# Side-chain replacements in a minibinder against an SMI1/KNR4 family protein

The target was an SMI1/KNR4 family protein from Bacillales, possibly a single domain of it: MIKLKALLSLKKSLNQNKLIVQREEGYIAEEIFHFFPRASEKEINKLPEYTPKDLIAFLRLHNGADLFVHPENGGGTHLFSVEEIVEHQEIWDCPEGFTPIGTGMDGLWIVCQTENRESERNFIWIGEFMSFEDEFEKTSLDFSTWFERFILAQGSSFWEWGRE

The starting design was a 91-residue minibinder: SLSELIRELLVMINRAIKAANNDPSVDPEELAFEIEQQIRSALQSLSREEKIKYLEFTIRVVEHMEAFSPRGRKLRKLVLDILRRALEEVR

Binder helices 1 and 3 met a largely hydrophobic patch formed by target H88, I91, W92, F129 and M130. The loop after helix 3 and the start of helix 4 met the target's E72–G75 loop, near acidic D106. All structures and binding effects here are predictions, not experimental findings.

Each mutant was built on and compared with the incumbent, the best design so far. Replacements always refer to binder residues.

## V61L

V61, in helix 3, had no steady target contact. V61L was predicted to yield a binder equivalent to the starting design, which stayed the incumbent. Leucine reached target H88 and F129, but binder R7 lost target W92, perhaps offsetting the gain.

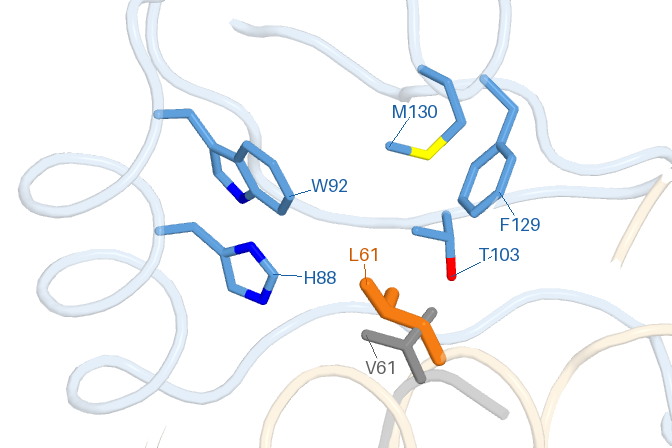
V61L near target H88, W92 and F129, with the old side chain gray, the new one orange and target residues blue. Each close-up shows one of several predicted models, with close polar atoms joined by dashes; a bond that most other predictions lack is treated as absent in the text.

## L10Y/H64N/M65Q

L10, in helix 1, lay against target W92 and M130. H64, in helix 3, hydrogen-bonded to target D66 and touched H78, while loop residue M65 only grazed the target. This mutant was predicted to underperform the incumbent. Tyrosine traded M130 for F129, and asparagine lost the D66 bond. Either could have mattered.

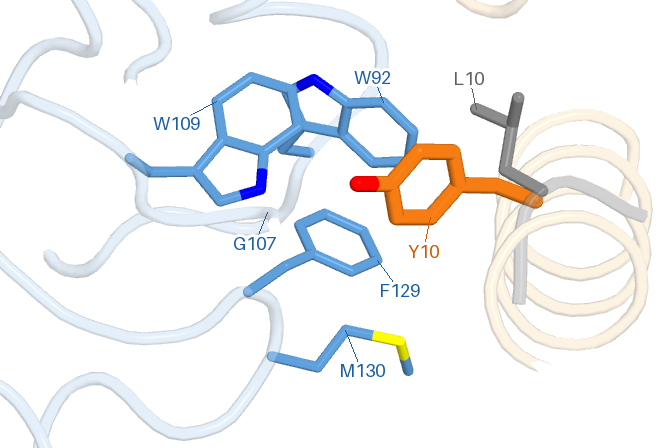
L10Y beside target W92, F129 and M130.

## V11A/F57M/E66M

V11, in helix 1, touched target M130. F57, in helix 3, rested against target E87, H88, I91 and W92, and loop residue E66 against N73 and G75. The mutant's predicted engagement faded. Alanine scarcely reached M130, M57 lost E87, and M66 traded G75 for M105. Thinner hydrophobic packing may have been responsible.

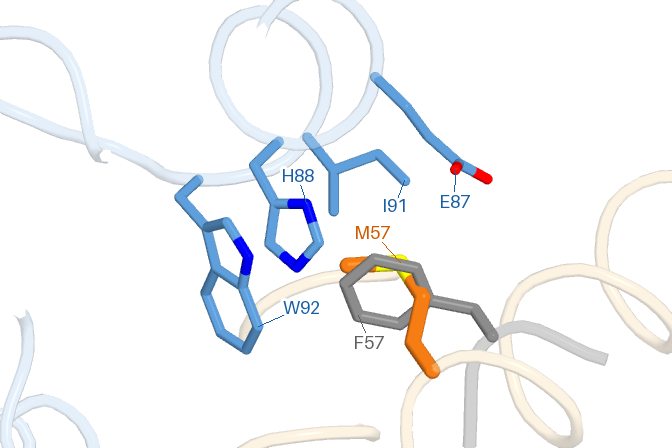
F57M beside target E87, H88, I91 and W92.

## S3N

S3, early in helix 1, touched target I91. S3N was predicted to yield a tighter binder and became the incumbent. Asparagine kept I91 and hydrogen-bonded to the backbone of target E90, while binder R7 also settled against I91. The longer amide side chain probably reached a backbone partner that serine could not.

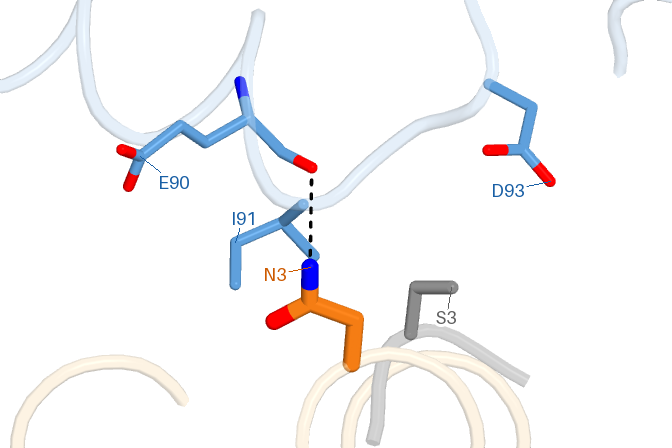
S3N near target E90, I91 and D93.

## L10V/F57L/E66Q

L10 touched target W92 and M130, F57 now touched E87, H88 and I91, and E66 touched G75. This mutant was predicted to fall far behind the incumbent. Valine reached only F129 and leucine only H88, although Q66 found M105 and D106. Shrinking two hydrophobic side chains together plausibly left the patch poorly filled.

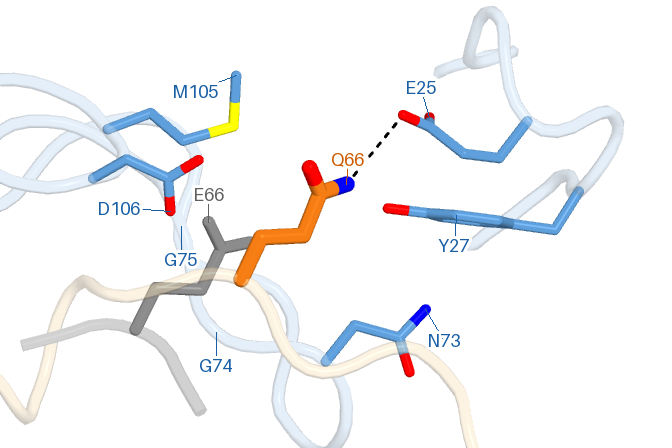
E66Q near target N73, G75, M105 and D106.

## N22R

N22, in helix 1, made no lasting contact with the target. With N22R, predicted engagement remained steady and the incumbent stayed. Arginine found no partner either, suggesting that this position lay outside the interface.

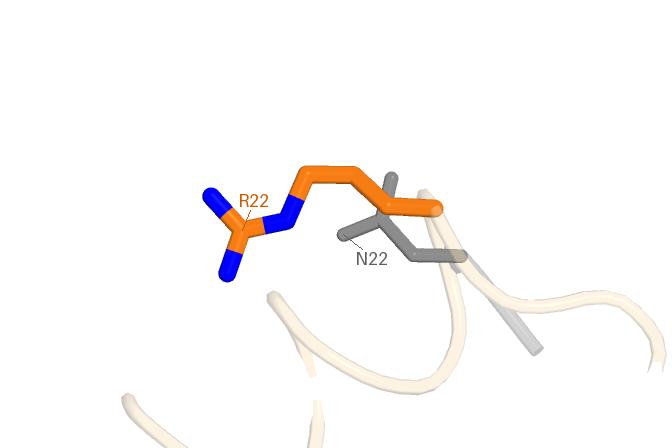
N22R, with no target residue close enough to be drawn.

## N3V/F57K/A67T

N3 bonded to target E90, F57 lay along the target's E87–I91 helix, and loop residue A67 shared a backbone hydrogen bond with target N73. These replacements were predicted to yield a much looser binder. Threonine still bonded to N73, but valine lost E90, lysine touched only I91, and binder I6 and R7 lost packing. The shared grip around I91 probably suffered.

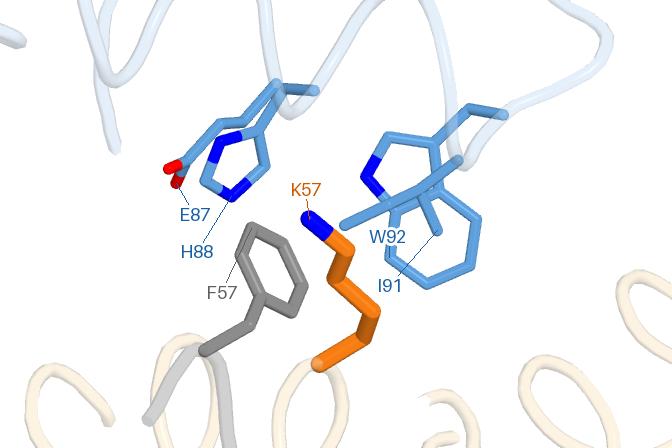
F57K beside target E87, H88, I91 and W92.

## F57E

Here F57, with its ring against target E87, H88 and I91, was replaced alone. The F57E binder was predicted to underperform the incumbent by a wide margin. Glutamate hydrogen-bonded to H88, but it lost I91, as did binder I6 and R7. A new hydrogen bond apparently could not repay swapping an aromatic ring for an acid near target E87.

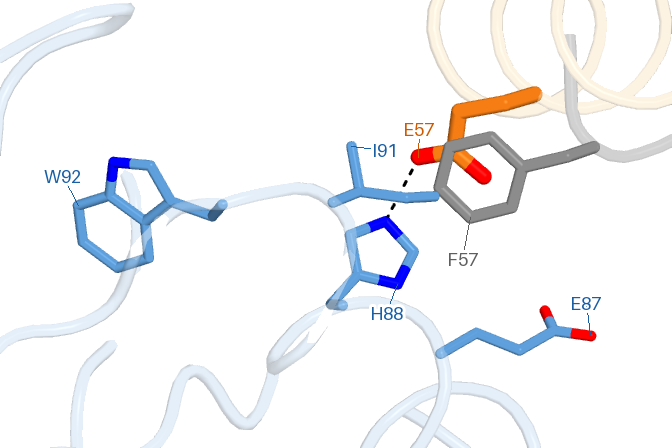
F57E beside target E87, H88, I91 and W92.

## R7L

In the incumbent, R7 of helix 1 touched target I91 and W92, hydrogen-bonded to the I91 backbone and formed a salt bridge with D93. With R7L, modelled engagement weakened. Leucine kept only W92, suggesting that arginine's polar tip mattered alongside its nonpolar stem.

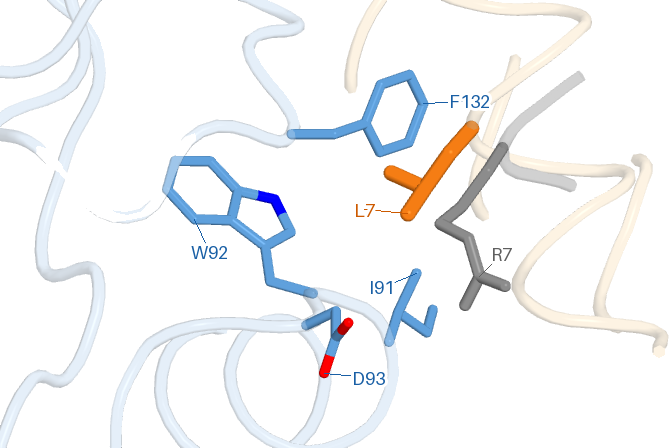
R7L near target I91, W92 and D93.

## H64K

H64 hydrogen-bonded to target D66 and leaned against H78. H64K was predicted to bind about as well as the incumbent and was not carried forward. Lysine kept H78, formed a salt bridge with D66 and made a backbone bond to G75. Either side chain seemed an adequate partner for the acid.

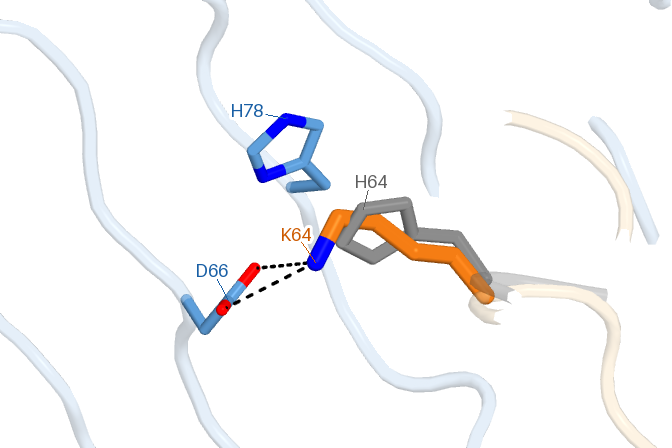
H64K beside target D66 and H78.

## R60T/H64L/M65E

R60, in helix 3, formed a salt bridge with target E87, H64 bonded to target D66, and M65 only brushed the target. This mutant was predicted to fare far worse than the incumbent, and it could not be placed reliably on the target. Removing partners for two acids while adding negative charge may explain that.

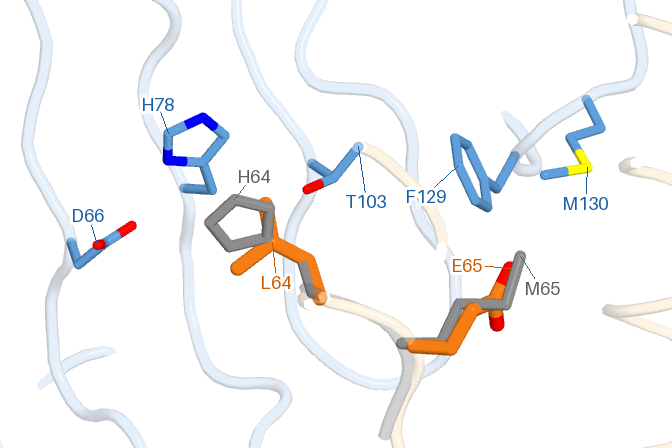
H64L/M65E laid onto the earlier design's pose, near target D66, H78 and F129.

## R7Y/F57K/H64M

R7 engaged target I91–D93, F57 the E87–I91 helix, and H64 the strand residues D66 and H78. Predicted engagement fell sharply, again without a trustworthy bound arrangement. R7 and F57 had each been sensitive to other single replacements, but blame could not be apportioned here.

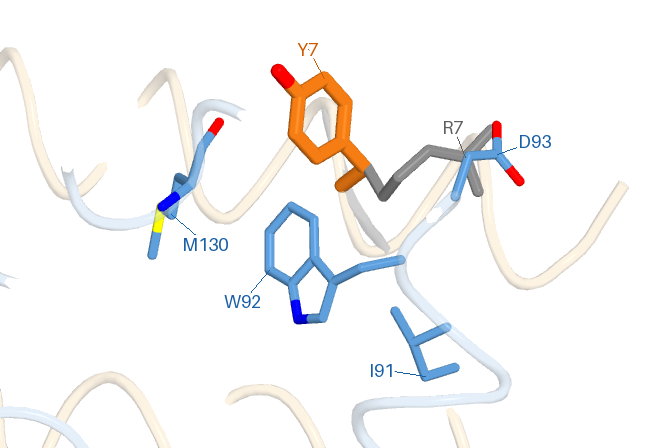
R7Y laid onto the earlier design's pose, near target I91, W92 and D93.

## F57L

This mutant changed only F57, the neighbour of target E87, H88 and I91. F57L was predicted to yield a looser binder. Leucine retained just I91, and binder R7 lost its salt bridge to target D93. Hydrophobicity alone seemed insufficient without the ring's breadth, though leucine cost less than glutamate had.

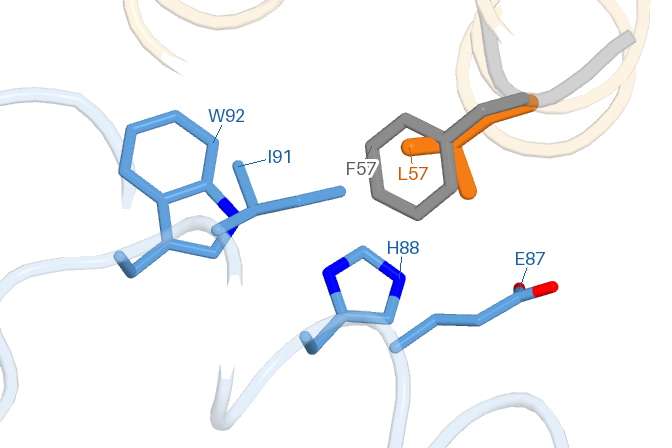
F57L beside target E87, H88, I91 and W92.

## I6K

I6, in helix 1, sat against target I91. The I6K binder was predicted to trail the incumbent. Lysine still touched I91, so the contacts did not explain the loss, although a flexible, charged side chain may suit that nonpolar surface less well.

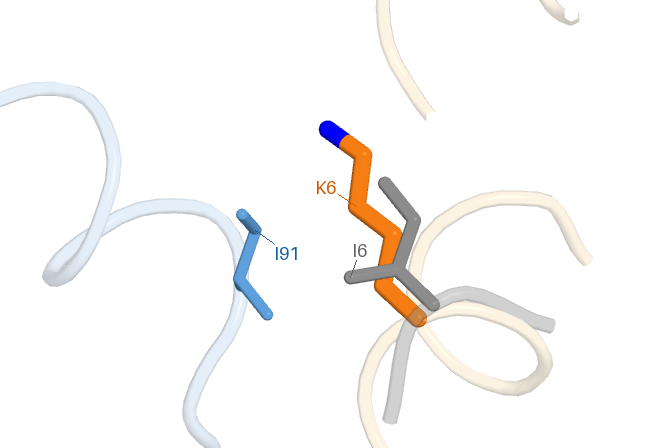
I6K beside target I91.

## R7K/R73A/R76K

R7 engaged target I91–D93. In helix 4, R73 touched target E72 and hydrogen-bonded to N73, while R76 bonded to the backbone of both. Modelled engagement declined. K7 kept W92 and D93 but lost I91, and A73 and K76 made no steady contact. Keeping the charge at positions 7 and 76 did not preserve arginine's backbone bonds.

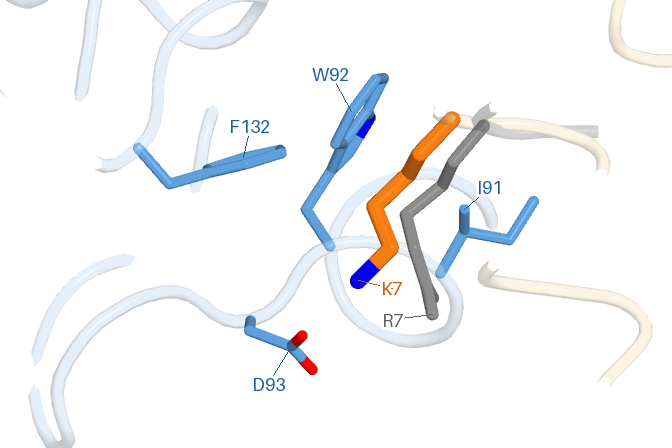
R7K near target I91, W92 and D93.

## R76Q

Here R76, bonded to the backbone of target E72 and N73, was replaced alone. R76Q was predicted to yield a weaker binder. Glutamine made no lasting contact, probably because it was too short to reach the loop.

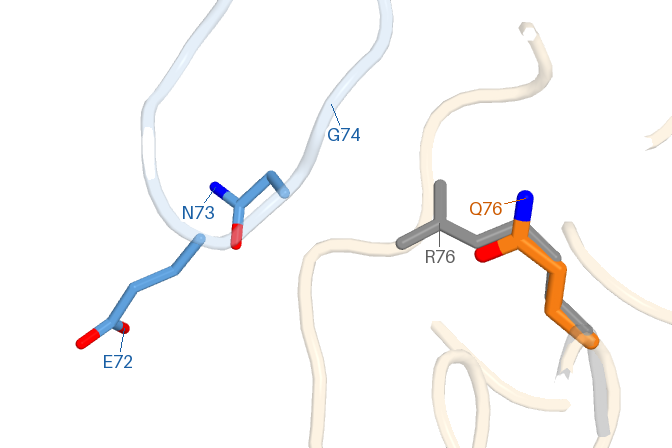
R76Q near target E72, N73 and G74.

## M65R/E66D/R76H

M65 only grazed the target, E66 touched G75 and sat near the like charge of target D106, and R76 bonded to the E72–N73 backbone. This mutant was predicted to outbind the incumbent and replaced it.

R65 lay against target D106 and G107, forming a salt bridge with D106. Binder D66 touched G75 and M105 and hydrogen-bonded to the D106 backbone, though the like charges remained close. Binder K18 and F68 also engaged D106, while H76 lost its hold and R7 lost target D93. The network around D106 probably outweighed those losses, but no replacement was isolated.

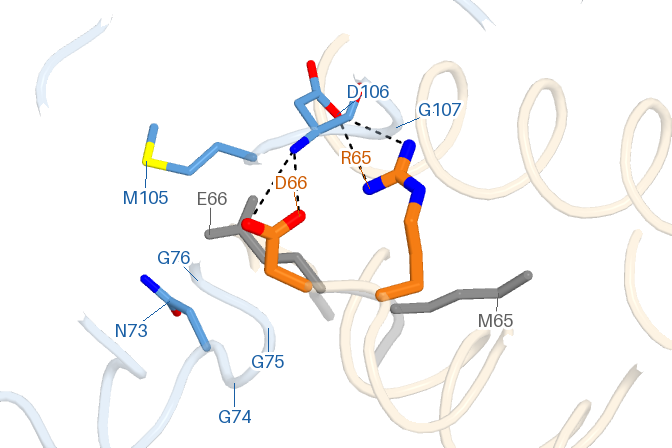
M65R/E66D near target G75, M105, D106 and G107.

## The final design

The best design overall carried S3N/M65R/E66D/R76H: SLNELIRELLVMINRAIKAANNDPSVDPEELAFEIEQQIRSALQSLSREEKIKYLEFTIRVVEHRDAFSPRGRKLHKLVLDILRRALEEVR

Its interface was modelled with confidence, and it was predicted to bind far better than the starting design.

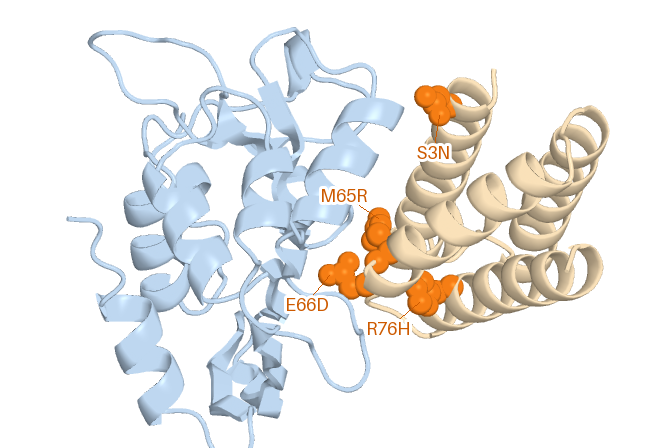
The final complex, with the target pale blue, the binder pale orange and side chains that differ from the start as orange spheres.

## What this target wants from a binder

The predictions favored a cluster around target I91: aromatic F57, hydrophobic I6, and N3 and R7 bonding to the target backbone. Binder V11 and V61 added nonpolar contacts with target F129, M130 and W109.

Positive residues appeared to suit the target's acids, with binder R60 facing E87, and K18 and R65 facing D106, though none was tested alone. Histidine and lysine served about equally at position 64, beside target H78. Binder A67, F68 and R73 held target N73.

The predictions disfavored smaller or charged residues at 57, lysine at 6, leucine at 7 and combined losses of partners for the acids. Giving up R76 was costly alone and accompanied a gain only alongside M65R/E66D. Extra contacts, as with V61L, did not by themselves improve predicted binding.